# Designing a nanobody against a toxin from Paraglaciecola sp. MB-3u-78

The target toxin sequence: MKYKLHQEAIEDLKEIGRYTLKHHGKNQRNIYLQGINKHFESLADMPLMGRPRNEIKEGYYSSEYKKHVIFYLIQENFIEVLGVLHETMLPERHL

The starting nanobody, numbered sequentially along its chain: QVQLVESGGGLVQAGGSLRLSCAASGSILIILREGWYRQAPGKQRELVATIYGDGNTDYADSVKGRFTISRDNAKNTVYLQMNSLKPEDTAVYYCRHRAFTSSGLGRYWGQGTQVTVSS

The two are predicted to dock like this:
Amino acid sequence: MKYKLHQEAIEDLKEIGRYTLKHHGKNQRNIYLQGINKHFESLADMPLMGRPRNEIKEGYYSSEYKKHVIFYLIQENFIEVLGVLHETMLPERHL
Amino acid sequence: QVQLVESGGGLVQAGGSLRLSCAASGSILIILREGWYRQAPGKQRELVATIYGDGNTDYADSVKGRFTISRDNAKNTVYLQMNSLKPEDTAVYYCRHRAFTSSGLGRYWGQGTQVTVSS
């Protein structure tokens, strides 16, 4: 199964790249973004490895990668990545 | 529907101050991030300031030390205090939210408010 990035998820990745470049440098930005992309591939291969988030909206899933949480939908032939959110953006650690 | 409305723009002399407000209305479930952007004529829209859900802030280098972003959760309003204004700060200022709403995970923009700094 393949993955597709919603436009808003693309914007999230640009923001992550800008933040990691500013605070951690170019090499760490590249490593971190590559790791996120590899995690997208893993989610596409095993879409049900993520956590259901129907309390937010029916059909939503989430999966953690280091300091970020990926939100996605499972479609018939692909997953759709809706957003990539830093863990501090989430309202409460007690889910 | 979610709506963001900016206010507080105007004409001000260099060295002066303005306080922008961005009021949010509608069915917002979880606010994840709020920010201010600006766009000068003929230029790309650029990030000015961000406030995260945990209250941490980040600023563009060009405004650091002069601008302050803050949030009043009781009023669903985010502010941009702009001090020591320069002609280079002249732009349309937009607020932006990243949020979960009844329509899902979204990104929302206000209409913009003009800030003009005279020399």

Every structure and binding effect here is inferred by computation, and none has been measured.

## R107K

What is the verdict on R107K? Detrimental, by prediction. In the parent, here the starting design, R107 of CDR3 rests against target E8, hydrogen bonds to its backbone, and forms salt bridges with E8, D12 and E15. Lysine retains only the packing against E8. A positive charge alone evidently does not reproduce what arginine does beside this acidic helix, and the parent stays.

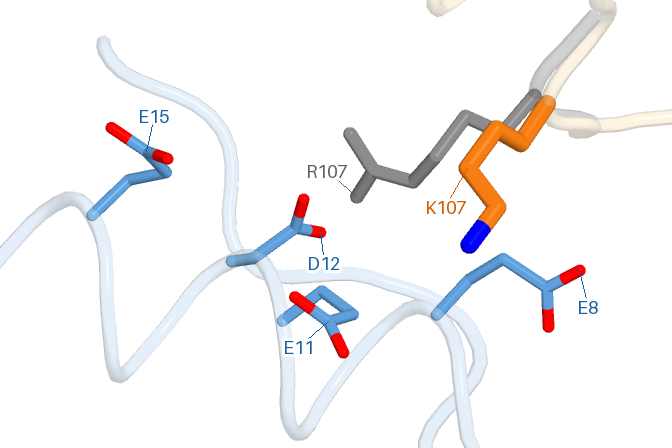
R107K beside target E8, E11, D12 and E15, with the old side chain gray, the new one orange and target residues blue. Here and below, any dashes link polar atoms that lie close in one sampled model; the text counts only contacts that most of the models share.

## R98K/S103Y

Does R98K/S103Y do anything to binding at all? Yes, it is predicted to weaken it greatly. In the parent's CDR3, R98 forms a salt bridge with target D12 and a hydrogen bond to the backbone of L82, while S103 only grazes target K57. The mutant cannot be placed reliably on the toxin and is dropped. Lysine may be unable to reach both partners as arginine does, but the bulky tyrosine could also be responsible.

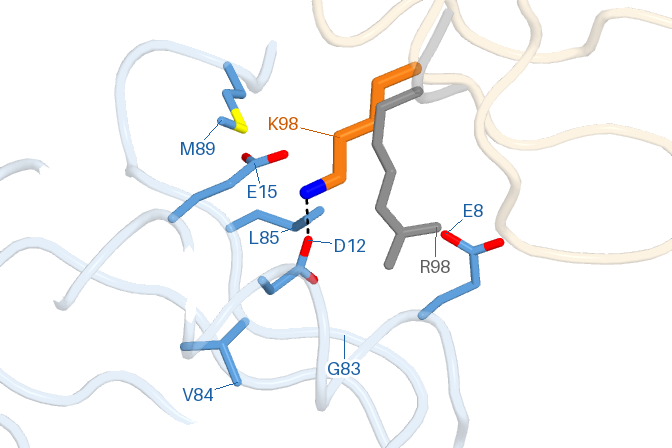
R98K among target E8, D12, E15, G83, V84, L85 and M89.

## L32M/L105W

Would L32M/L105W tighten or loosen the grip on the target? Loosen it sharply, according to the model. L32 in CDR1 lies against target L85 and M89. L105 in CDR3 meets target L82, and its backbone hydrogen bonds to Y60. No dependable bound arrangement emerges for the mutant, so we keep both leucines. Tryptophan may crowd this hydrophobic surface, though its effect cannot be separated from the methionine's.

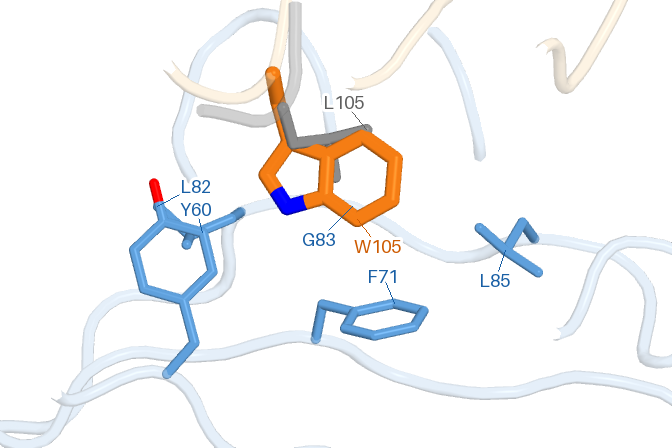
L105W near target Y60, F71, L82, G83 and L85.

## F100I

Does F100I weaken binding? Yes, it is predicted to. The ring of F100 in CDR3 nestles among target I56, Y60, F71 and L85, whereas isoleucine reaches only I56. Binder S103 gains a backbone hydrogen bond with target K57, and binder L105 now meets F71, but these apparently fail to compensate. The smaller, branched side chain probably leaves the pocket underfilled, and F100 stays.

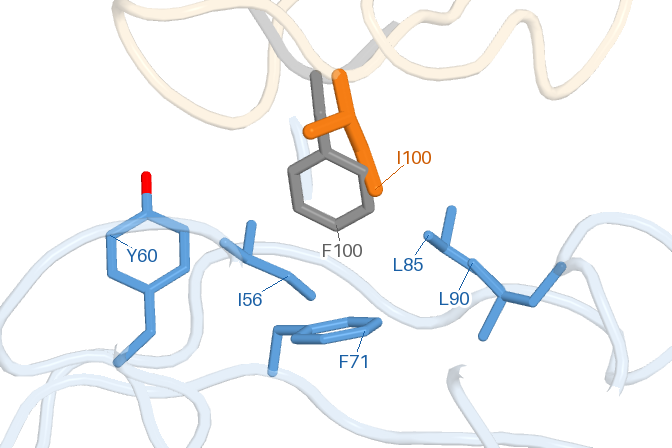
F100I among target I56, Y60, F71, L85 and L90.

## I30T

And the verdict on I30T? Neutral, as modelled. I30 in CDR1 leans on target P91. Threonine preserves that contact and adds a hydrogen bond to target R93, while binder R107 loses its salt bridge with E15. The position seems to accept either a polar or a nonpolar branched side chain. With no clear gain, the parent stands.

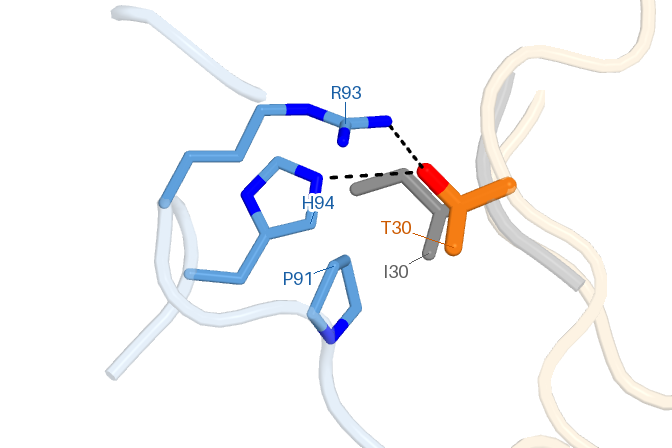
I30T beside target P91, R93 and H94.

## Y52R

Does Y52R make any difference to binding? Yes, it is predicted to strengthen it. Y52 in CDR2 only brushes target Y19 and M89. Arginine hydrogen bonds to target H86 and T88 and lies against H86 and M89. Its flexible stem and hydrogen-donating tip likely suit this mixed polar and nonpolar patch better than a rigid ring does. This mutant becomes the parent.

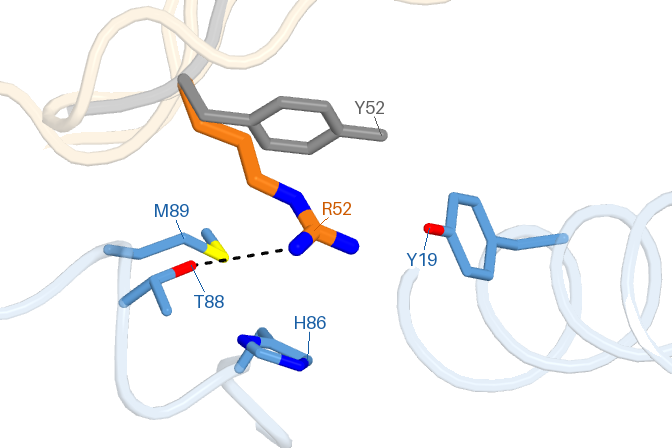
Y52R near target Y19, H86, T88 and M89.

## R98H

Would R98H tighten the grip or loosen it? Loosen it greatly, by prediction. Histidine gives up the salt bridge to target D12 and the hydrogen bond to the L82 backbone, leaving a faint contact with E8. Elsewhere, binder R33 slips off target M89 and binder R52 no longer lies against H86.

Histidine is shorter and mostly uncharged, so it probably cannot link the target's helix and strand. This single mutation shows the importance of R98, which we retain.

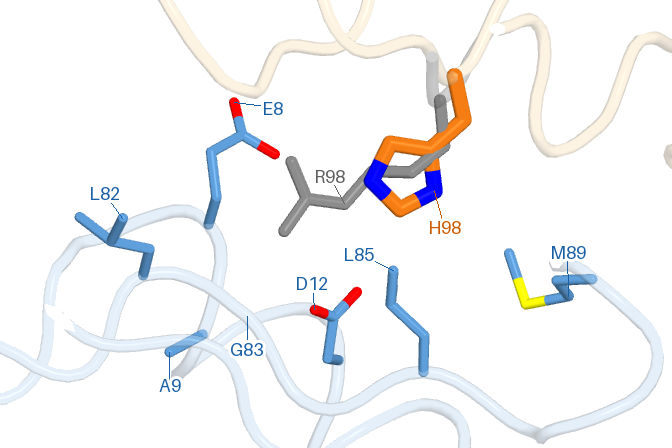
R98H among target E8, A9, D12, L82, G83, L85 and M89.

## S103D/R107K

Is binding weaker with S103D/R107K? Yes, in the model it is. Aspartate at 103 hardly engages target K57, just like serine, despite the opposite charges. K107 still rests on target E8, but trades arginine's backbone hydrogen bond and salt bridges with E8 and D12 for a salt bridge with E11. Binder R96 also picks up E11, and R98 settles against E8. The decline echoes R107K alone, although the aspartate may contribute. Neither mutation is kept.

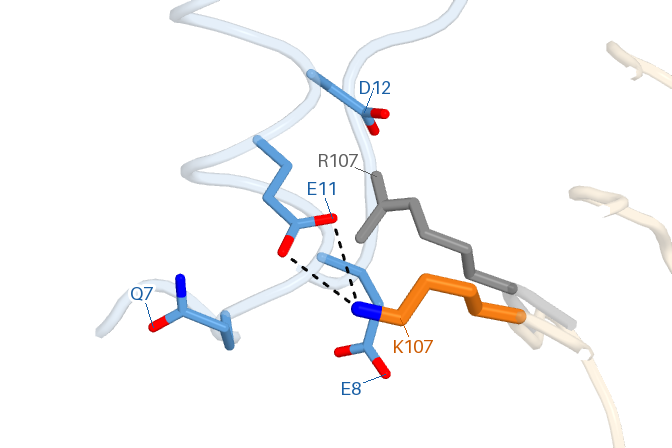
R107K, in the S103D/R107K mutant, beside target Q7, E8, E11 and D12.

## L105F

What is the verdict on L105F? Severely detrimental, as computed. In the parent, L105 fits against target L82 and L85, with its backbone bonded to Y60. With phenylalanine, the model finds no trustworthy placement for the nanobody. Together with the earlier tryptophan mutant, this suggests a snug site with little room for an aromatic ring. Leucine stays.

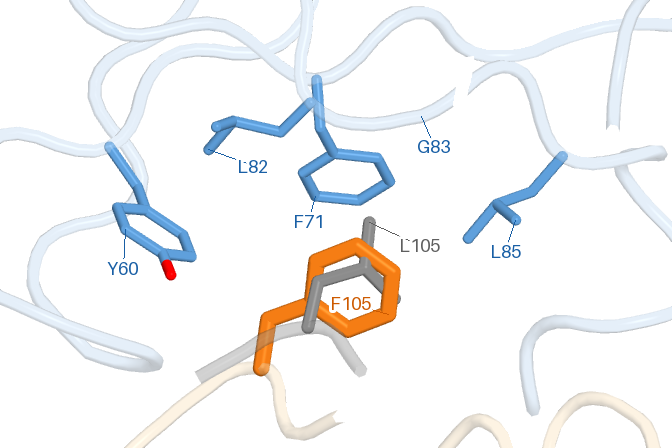
L105F near target Y60, F71, L82, G83 and L85.

## R33I/R107E

Does R33I/R107E affect binding at all? Yes, it is expected to weaken it. Isoleucine at 33 in CDR1 keeps the contact with target M89 but forfeits the salt bridge to E15. Glutamate at 107 loses arginine's polar contacts and puts a negative charge beside target E8, against which it still rests. Both mutations plausibly worsen the match to the acidic helix, so neither can be singled out. The parent remains.

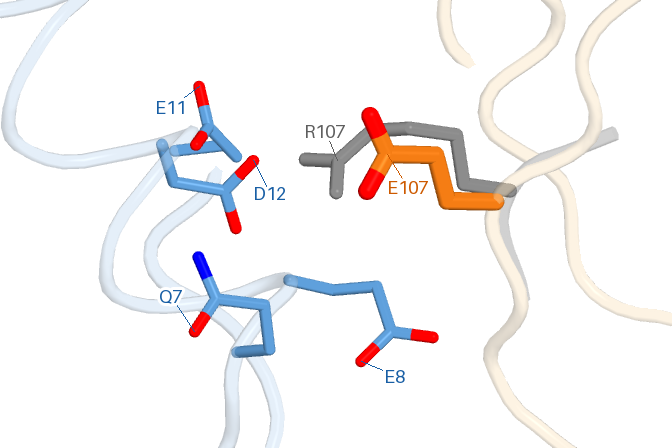
R107E, in the R33I/R107E mutant, beside target Q7, E8, E11 and D12.

## F100W

Does F100W make the hold tighter or looser? Looser, the model predicts. Tryptophan keeps the contacts with target I56, Y60, F71 and L85, reaches P91, and hydrogen bonds to the M89 backbone. However, binder R33 and R52 both lose their packing against M89, and R52 also lifts off H86. The larger ring may gain its own contacts at the expense of other parts of the interface. We keep phenylalanine, which outperforms both a smaller and a larger replacement.

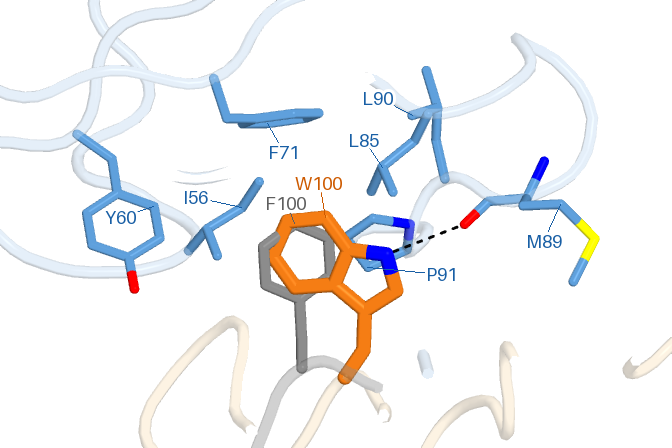
F100W among target I56, Y60, F71, L85, M89, L90 and P91.

## Y59H

Does Y59H weaken binding? No, predicted binding looks unaffected. Y59 in CDR2 has a backbone hydrogen bond with target K22, which fades to a slight contact with histidine. That bond seems to contribute little, and the parent is unchanged.

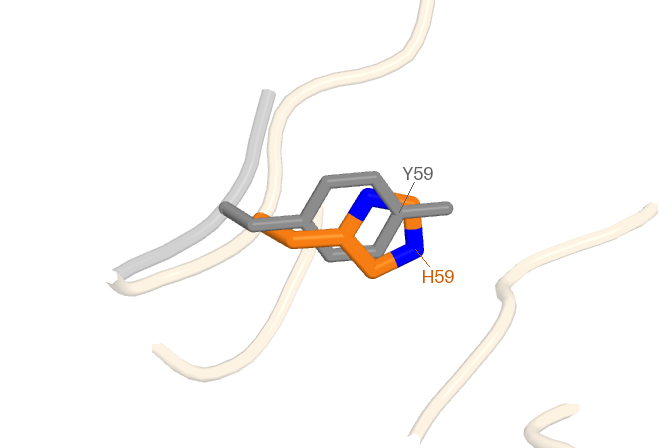
Y59H, with no target residue close enough to be drawn.

## S103G/R107Y

What verdict does S103G/R107Y get? Neutral, by prediction. Glycine at 103 remains as marginal to target K57 as serine. Y107 lies along target E8 and E11, has a backbone hydrogen bond with E8, and hydrogen bonds to D12. Arginine's salt bridges disappear, while binder R98 gains one with E8. Position 107 can apparently do without a charge, at least alongside G103, but the mutant is not adopted.

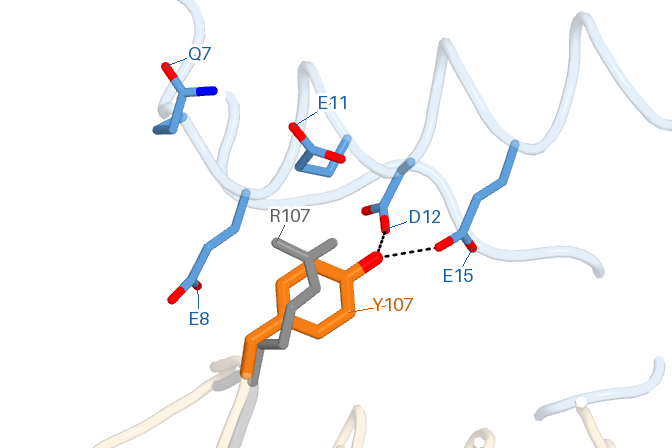
R107Y, in the S103G/R107Y mutant, beside target Q7, E8, E11, D12 and E15.

## R107L

Does R107L do anything to binding? Yes, it strengthens it in the model. Leucine keeps only the packing against target E8, giving up the hydrogen bond and salt bridges. Binder R98 now lies against E8 too, framework L47 meets target R18, and F100 loses touch with target Y60.

The contacts do not fully explain the gain, since lysine also rested on E8 and fared worse. Perhaps a compact nonpolar side chain covers the stem of E8 without the cost of stripping water from a charge. L107 joins R52 in the new parent.

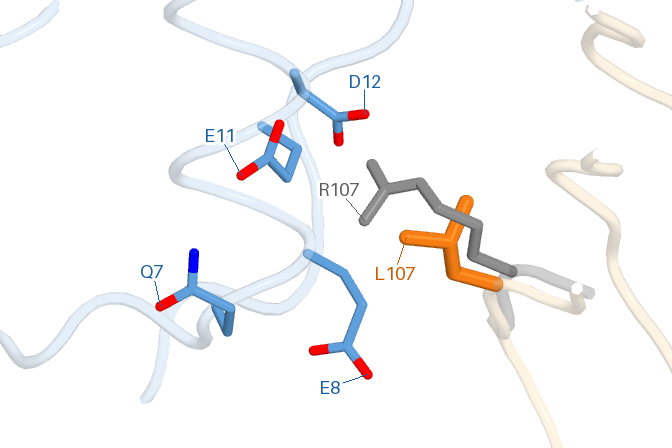
R107L beside target Q7, E8, E11 and D12.

## D58E

Would D58E tighten or loosen the grip? Neither, likely, going by the prediction. D58 in CDR2 forms salt bridges with target R18 and K22. The longer glutamate keeps K22 and lets go of R18, while resting against target Y19 and H23 and hydrogen bonding to H23. The exchange appears to be about even, and D58 stays.

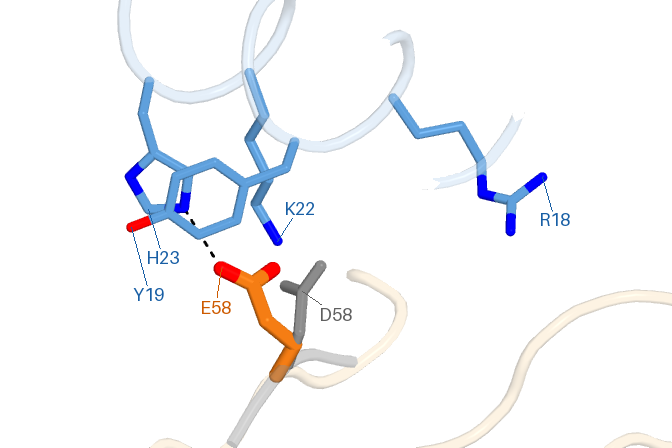
D58E near target R18, Y19, K22 and H23.

## G53S/N56I

Does G53S/N56I weaken binding? No, it is predicted to strengthen it greatly. In CDR2, G53 has no stable target contact, whereas serine hydrogen bonds to the backbone of target M89. Binder position 56 only skims target Y19, whether asparagine or isoleucine. Farther away, binder R33 gains a salt bridge with target D12, and binder R96 gains one with E11.

Serine supplies the visible new bond, but either mutation could help settle the loop, so the credit belongs to the pair. Both are carried forward.

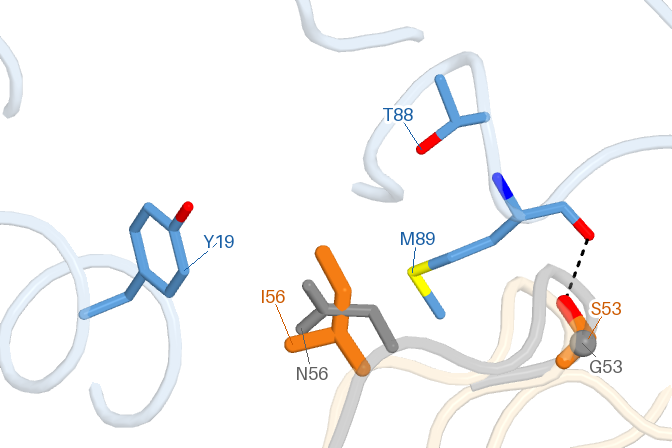
G53S/N56I near target Y19, T88 and M89.

## What the toxin asks of a binder

The best design is Y52R/G53S/N56I/R107L, with a confidently modelled interface and predicted binding far better than the starting nanobody's.

Its sequence: QVQLVESGGGLVQAGGSLRLSCAASGSILIILREGWYRQAPGKQRELVATIRSDGITDYADSVKGRFTISRDNAKNTVYLQMNSLKPEDTAVYYCRHRAFTSSGLGLYWGQGTQVTVSS

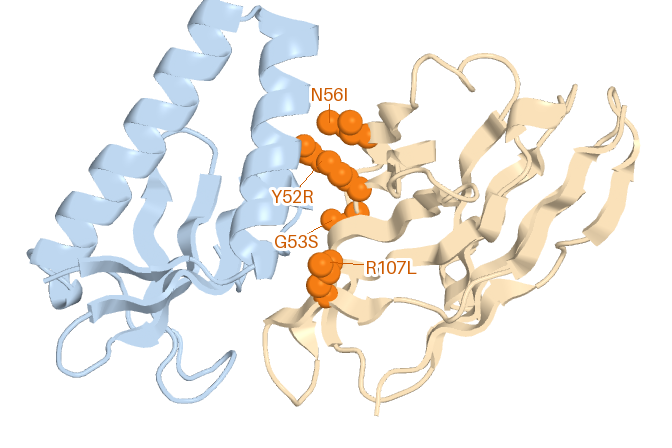
The whole final complex, with the target pale blue, the binder pale orange and side chains that differ from the start as orange spheres.

The predictions favor arginines facing the target's acidic helix. Binder R98 has the strongest support, linking target D12 to the L82 backbone, while R33 pairs with D12 and E15, and R96 with E11 and E15. Position 107 is the exception, where leucine against target E8 does best.

On the hydrophobic surface, the predictions favor a close fit in size. Binder F100 sits among target I56, F71 and L85, and binder L105 meets F71, L82 and L85. Binder L32 covers target L85 and M89.

Around target H86, T88 and M89, they favor hydrogen bonding from CDR2, with arginine at 52 and serine at 53, the latter tested only together with isoleucine at 56. The edges are more forgiving, accepting threonine at binder position 30, glutamate at 58 and histidine at 59.

The predictions argue against replacing R98, putting an aromatic ring at 105, shrinking or enlarging F100, and using lysine at 107. They also disfavor removing the charge at 33 while making 107 acidic.